The starting design is an 87-residue minibinder that lays its third and fourth helices against a bacterial YCII-related domain-containing protein.

Target: MAHFFVLDIIYTQGAEAVDPYLEAHRQYLTHHYKNGRFLASGRKDPRTGGIIIAVGARNEISEVVTEDPFVVNGVAKYTITEFIPTMTSPHLENYRENL

Starting design: SEEESDSDEPDDPEEVAALVARFLELAAQIRALAAELGGDSTRLEEAIQRRINLIQKRARRGRLPIWFLGAAIASSEADLKMLEAKR

A model of the two together, with the target as the first chain:
Amino acid sequence: MAHFFVLDIIYTQGAEAVDPYLEAHRQYLTHHYKNGRFLASGRKDPRTGGIIIAVGARNEISEVVTEDPFVVNGVAKYTITEFIPTMTSPHLENYRENL
Amino acid sequence: SEEESDSDEPDDPEEVAALVARFLELAAQIRALAAELGGDSTRLEEAIQRRINLIQKRARRGRLPIWFLGAAIASSEADLKMLEAKR
Repeated sequence: MAHFFVLDIIYTQGAEAVDPYLEAHRQYLTHHYKNGRFLASGRKDPRTGGIIIAVGARNEISEVVTEDPFVVNGVAKYTITEFIPTMTSPHLENYRENL
Repeated sequence: SEEESDSDEPDDPEEVAALVARFLELAAQIRALAAELGGDSTRLEEAIQRRINLIQKRARRGRLPIWFLGAAIASSEADLKMLEAKR
């Protein structure tokens, strides 16, 4: 059972505190883009965090967020919002779910 | 047979061992420099211990991927650089 997730990253020590770990964070993102778990991501404006759009099972996504170097190094936390993709763009049709 | 989209190939054991050794060397350097400089190093020590714990957990499962070690090394290099700037 796979759903969509909004992964809301909140910097807990200010944006400057995450800057040293950006390279490690990019490695984490690259891996999960490569394996198909992450569909898109970006930086918030103002720079208080980031957003990742992900796909998978809730238990899987919950473990994935603990791997983020920002979380490991104590400079960010995640809020996880799960939703059922009942409508999608054509590029994401394979994920669409009829209720 | 189907091509799986999961790109996790078995990693070279010699490359994994080298990265583990590099990570452990960085952890030791960070701890030594933090001790030399003094002050409150609680957050730094907690971060090092979290990295060690996660690596040990993955190793006990028999799978310690290169990307995970790379991220731990990059985080450790950043910590060492910040400590060096305080010297």

All structures and binding outcomes here come from computation, not experiment.

On binder helix 3, Arg50 and Leu54 rest against target Val72, Arg51 hydrogen-bonds to target Asn73, and Arg58 pairs with target Glu67. Helix 4 runs from Trp67, beside target His31, to Asp79 and Met82 at the target's Pro20–Tyr21 loop. Every replacement is in the binder.

When glutamate in place of Asp11, glycine in place of Ala47 and leucine in place of Ile48 enter the starting design, predicted binding improves. Loop position 11 and helix 3 position 48 make no lasting target contact, and position 47 only grazes target Val72 and Asn73 either way. The contacts do not explain the gain. This variant becomes the running best.

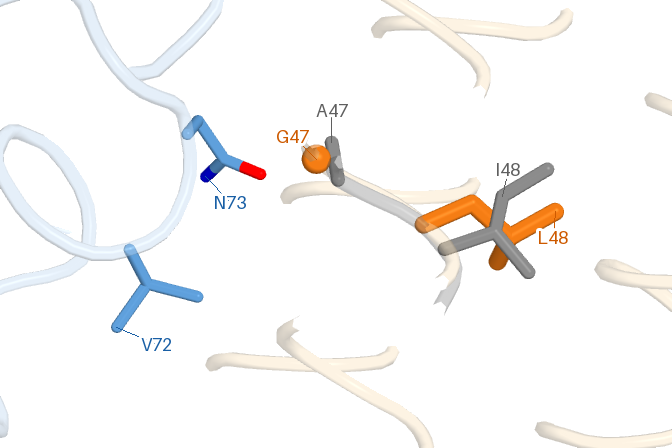
Gly47 and Leu48 with target Val72 and Asn73, showing old side chains in gray, new ones in orange and target residues in blue. The close-ups each come from a single predicted structure, whose polar contacts are dashed; only those that persist from model to model count as bonds in the text.

Valine in place of Asp79 badly hurts predicted binding. Aspartate lies against target Tyr21 and hydrogen-bonds to it, whereas valine hardly reaches it. Valine's side chain cannot accept a hydrogen bond, which probably explains much of the loss.

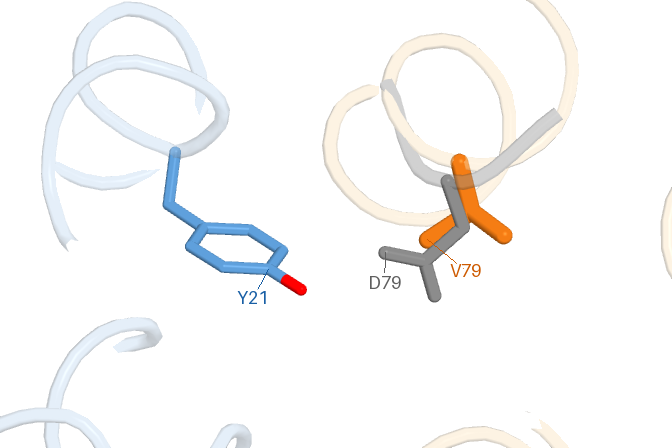
Valine in place of Asp79, with target Tyr21.

With isoleucine in place of Arg51, glutamine in place of Arg58 and glycine in place of Arg61, modelled affinity falls far below the running best's. Helix 3 loses its hydrogen bond to target Asn73 and its salt bridges to target Glu67 and Glu63. Ile51 settles on target Val72, but the binder shifts, and Leu54 and Ser75 also lose contacts.

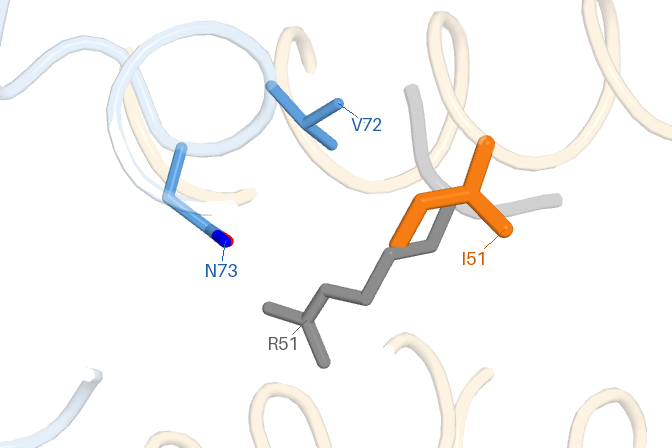
Isoleucine in place of Arg51, with target Val72 and Asn73.

Between the running best and a variant with serine in place of Glu4, neither is predicted to bind better. This helix 1 position makes no steady target contact with either side chain, and Glu4 stays.

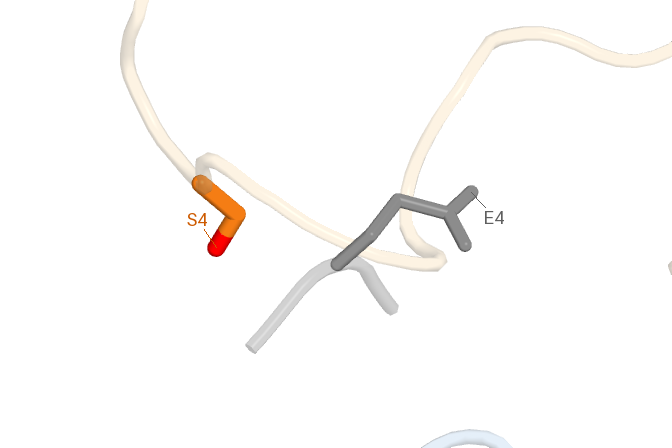
Serine in place of Glu4, with the old binder overlaid on the new pose.

Glutamine in place of Ser5, threonine in place of Asp6 and serine in place of Trp67 are expected to weaken binding greatly. Position 5 stays off the target, while position 6 loses a hydrogen bond to target His31. Ser67 still bonds to that histidine but lacks the large ring's reach to target Tyr28 and Glu67. Leu54 and Phe68 now touch that glutamate, apparently without compensating.

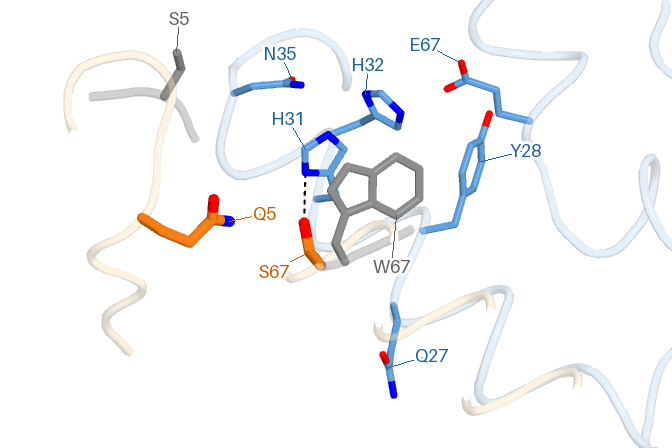
Ser67 and Gln5, with target residues including Tyr28, His31 and Glu67.

Tryptophan in place of Arg50, threonine in place of Arg51 and glutamine in place of Arg58 read as a probable large loss of predicted affinity. The arginines provide polar links to the target's Val72 backbone, Asn73 and Glu67. The variant cannot be placed reliably, so its own contacts are unknown.

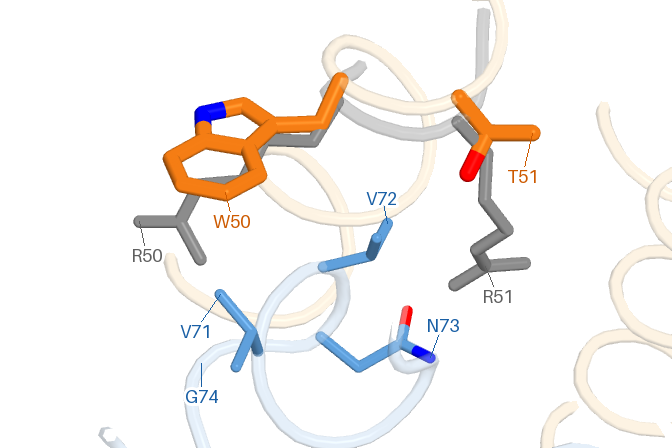
Trp50 and Thr51 overlaid on the earlier pose, near target Val72 and Asn73.

When phenylalanine in place of Asp6 and tyrosines in place of Asp79 and Met82 enter the running best, computed binding declines steeply. The old residues engage target His31, Tyr21 and Pro20, respectively. Two bulky rings may crowd the target's loop, but without a dependable pose that remains a guess.

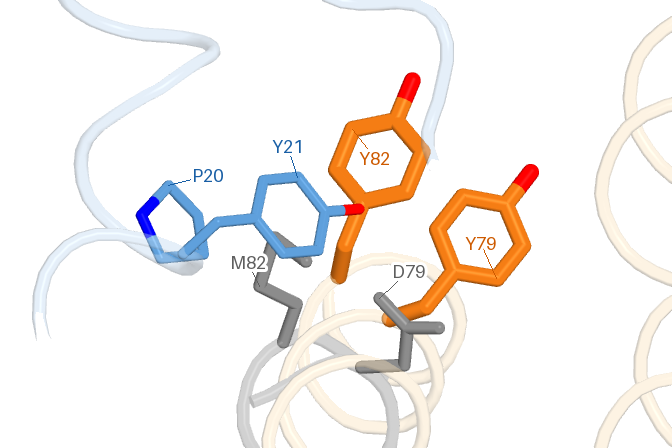
Tyr79 and Tyr82, with target Pro20 and Tyr21.

Methionine in place of Arg58 is neutral for predicted binding. The salt bridge to target Glu67 gives way to a glancing touch, suggesting that this charge pair adds little overall. Arg58 stays.

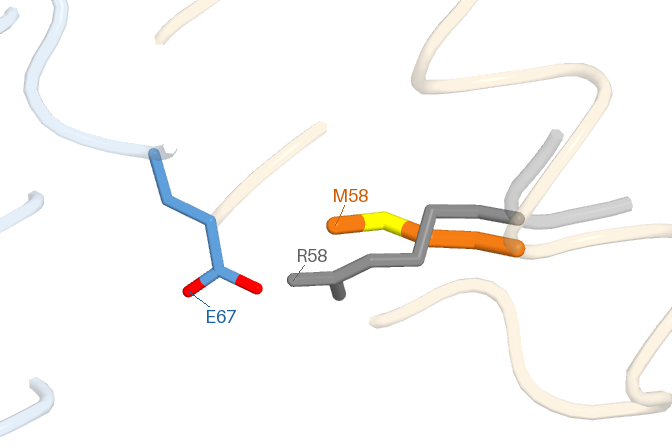
Methionine in place of Arg58, with target Glu67.

Modelled affinity drops sharply with phenylalanine in place of Arg51. The ring cannot donate arginine's hydrogen bond to target Asn73, and the binder docks differently, with Phe51 against target Thr30, Tyr33 and Lys34. Arg51 therefore seems to help fix the original orientation.

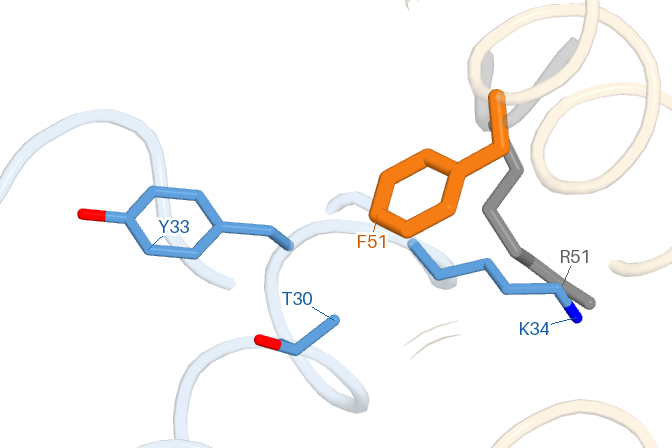
Phe51 with target Thr30, Tyr33 and Lys34, the old binder overlaid on the new pose.

Against a variant with alanine in place of Arg61, leucine in place of Trp67 and valine in place of Ala71, the running best is by far the better predicted binder. Val71 nestles against target Gln27, Tyr28 and Pro69, and Lys57 takes over Arg61's salt bridge to target Glu63. However, Leu67 only leans on target His31, with no hydrogen bond, Leu54 leaves target Val72, and Ser75 releases target Tyr21 and Asn73. These losses plausibly outweigh the new packing.

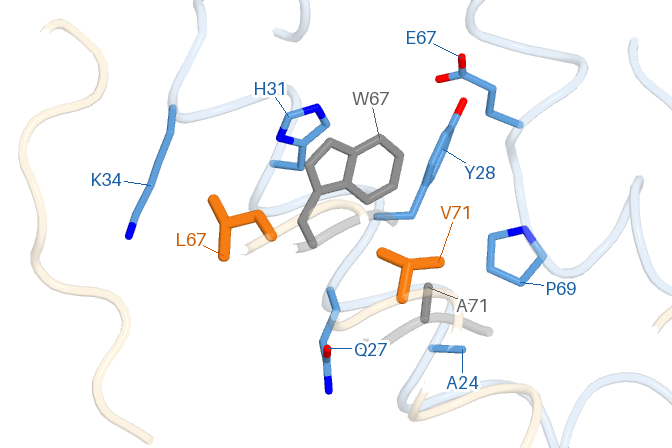
Leu67 and Val71, with target Gln27, Tyr28, His31 and Pro69.

Tyrosine in place of Asp6 is expected to leave binding about as it is. A hydrogen bond to target His31 becomes packing against the same residue, apparently an even trade, and the replacement is not kept.

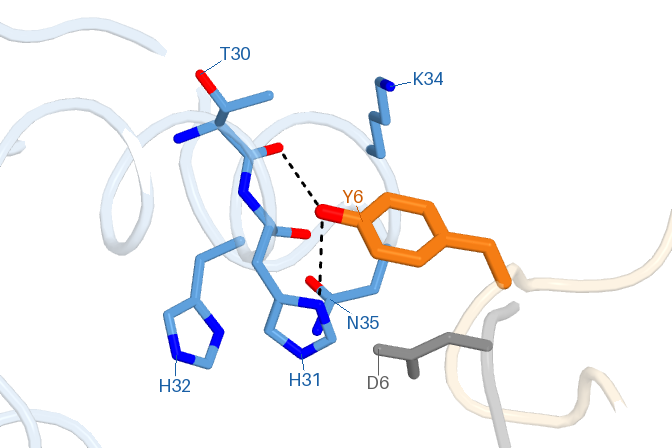
Tyrosine in place of Asp6, with target His31 and its neighbors.

Arginine in place of Asp6, glutamate in place of Arg58 and valine in place of Ala71 read as a probable gain in predicted affinity. Arg6 loses touch with target His31, and Glu58 brings negative charge near target Glu63 and Glu67, neither of which looks helpful. Val71 trades a backbone hydrogen bond to target Gln27 for packing against target Gln27, Tyr28 and Pro69. Meanwhile, Trp67 leaves target Tyr28 and Met82 reaches target Tyr21. All three replacements carry forward.

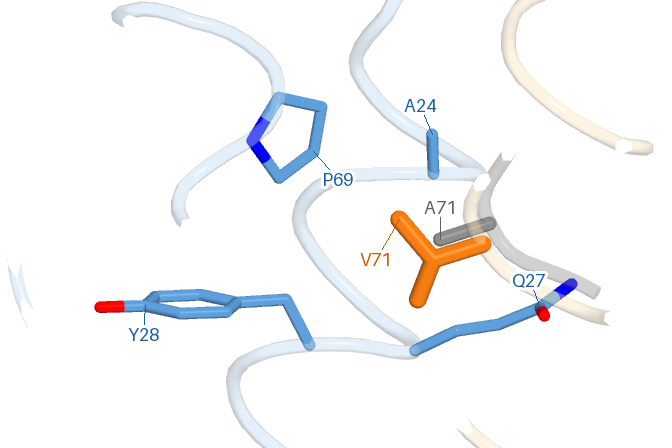
Valine in place of Ala71, with target Ala24, Gln27, Tyr28 and Pro69.

When alanine in place of Val71 enters this new running best, predicted binding declines. Alanine touches target Ala24 and recovers the backbone bond, and Trp67 regains target Tyr28, but valine's broader packing is gone. This isolated reversal suggests that valine's branched side chain fills space that a methyl group leaves open. Val71 stays.

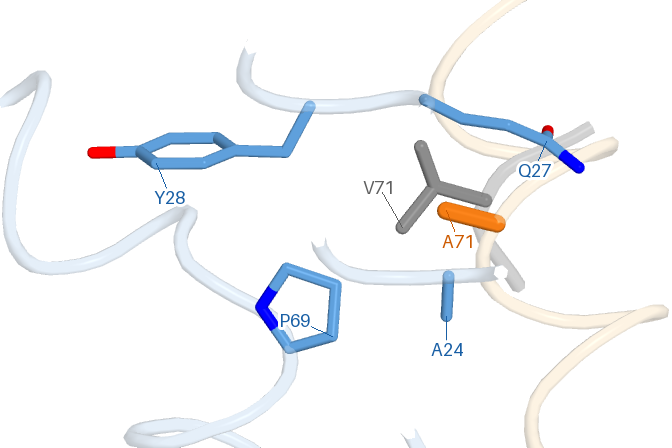
Alanine in place of Val71, with target Ala24, Gln27, Tyr28 and Pro69.

Arginine in place of Glu58 helps predicted binding and is kept. It restores the salt bridge to target Glu67 and removes a negative charge from beside an acidic patch. Since methionine roughly matches arginine in the earlier variant, relief of repulsion may matter more than the bridge.

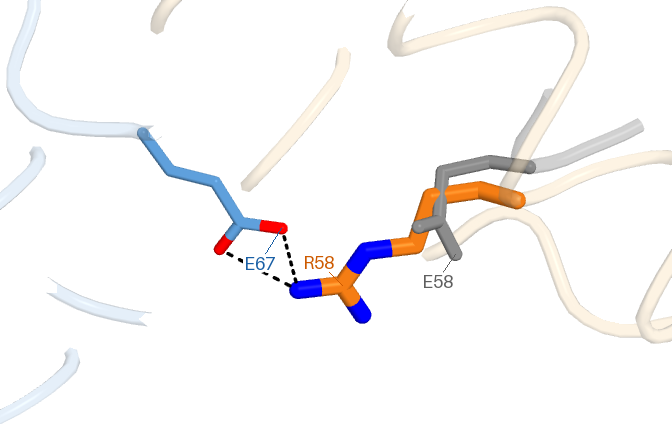
Arginine in place of Glu58, with target Glu67.

With serine in place of Gly70, alanine in place of Val71 and serine in place of Asp79, computed affinity decreases greatly. Position 70 merely brushes target Gln27 either way. Ala71 gives up valine's packing, and Ser79 makes no hydrogen bond to target Tyr21, perhaps because it is too short. Both losses agree with the single replacements at those positions, and new contacts between Arg43 and target Gln13 do not appear to offset them.

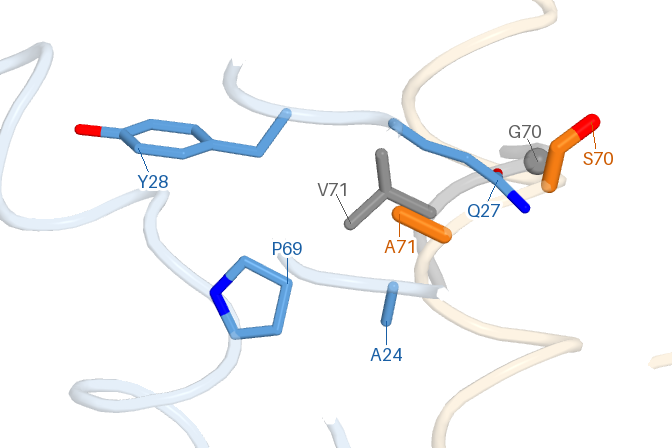
Ala71 and Ser70, with target Ala24, Gln27, Tyr28 and Pro69.

Of the running best and a variant with serine in place of Trp67, the running best is predicted to bind far better. Serine still touches and hydrogen-bonds to target His31, yet Leu54 parts from target Val72 and Ser75 from target Asn73. Tryptophan's bulk may thus help seat both helices.

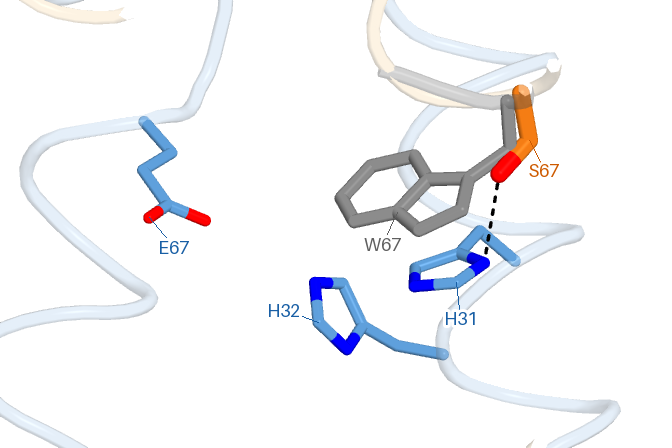
Serine in place of Trp67, with target His31, His32 and Glu67.

Asparagines in place of Arg61 and Trp67, with isoleucine in place of Ser75, are expected to weaken binding severely. They remove the charge that pairs with target Glu63, the ring against target His31 and the hydroxyl near target Asn73. No trustworthy pose emerges, and the effects cannot be separated.

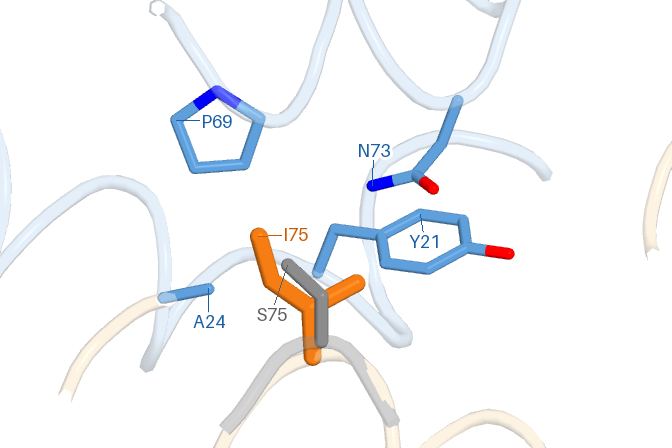
Ile75 overlaid on the earlier pose, with target Tyr21, Ala24, Pro69 and Asn73.

The best design overall is the variant that restores Arg58, and it is predicted to bind far better than the start. It differs from the start at Arg6, Glu11, Gly47, Leu48 and Val71, of which only Val71 steadily contacts the target.

Final design: SEEESRSDEPEDPEEVAALVARFLELAAQIRALAAELGGDSTRLEEGLQRRINLIQKRARRGRLPIWFLGVAIASSEADLKMLEAKR

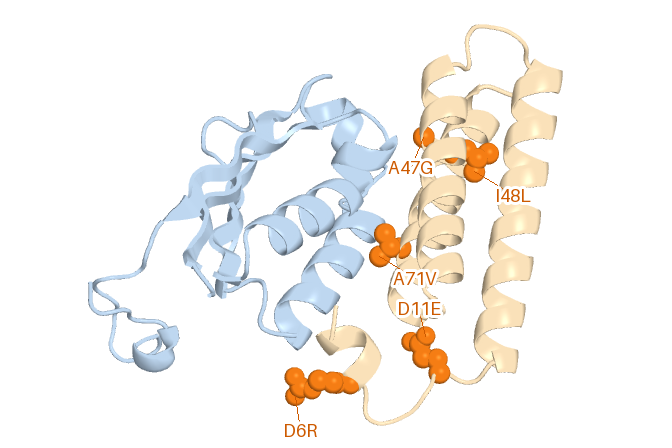
The final complex, with the target pale blue, the binder pale orange and side chains that differ from the start as orange spheres.

The predictions favor a binder whose helix 4 offers a large aromatic, Trp67, to target His31 and a compact branched hydrophobe, Val71, to target Gln27, Tyr28 and Pro69. They also favor a long hydrogen-bond donor, Arg51, for target Asn73 and a carboxylate, Asp79, for target Tyr21. Leu54 on target Val72 and Ser75 at target Asn73 accompany the best pose, though neither is tested alone. Position 58 tolerates arginine or methionine, and helix 1 appears permissive. The predictions argue against negative charge facing target Glu63 and Glu67, smaller side chains at binder positions 67 and 71, and nonpolar ones at 51 and 79.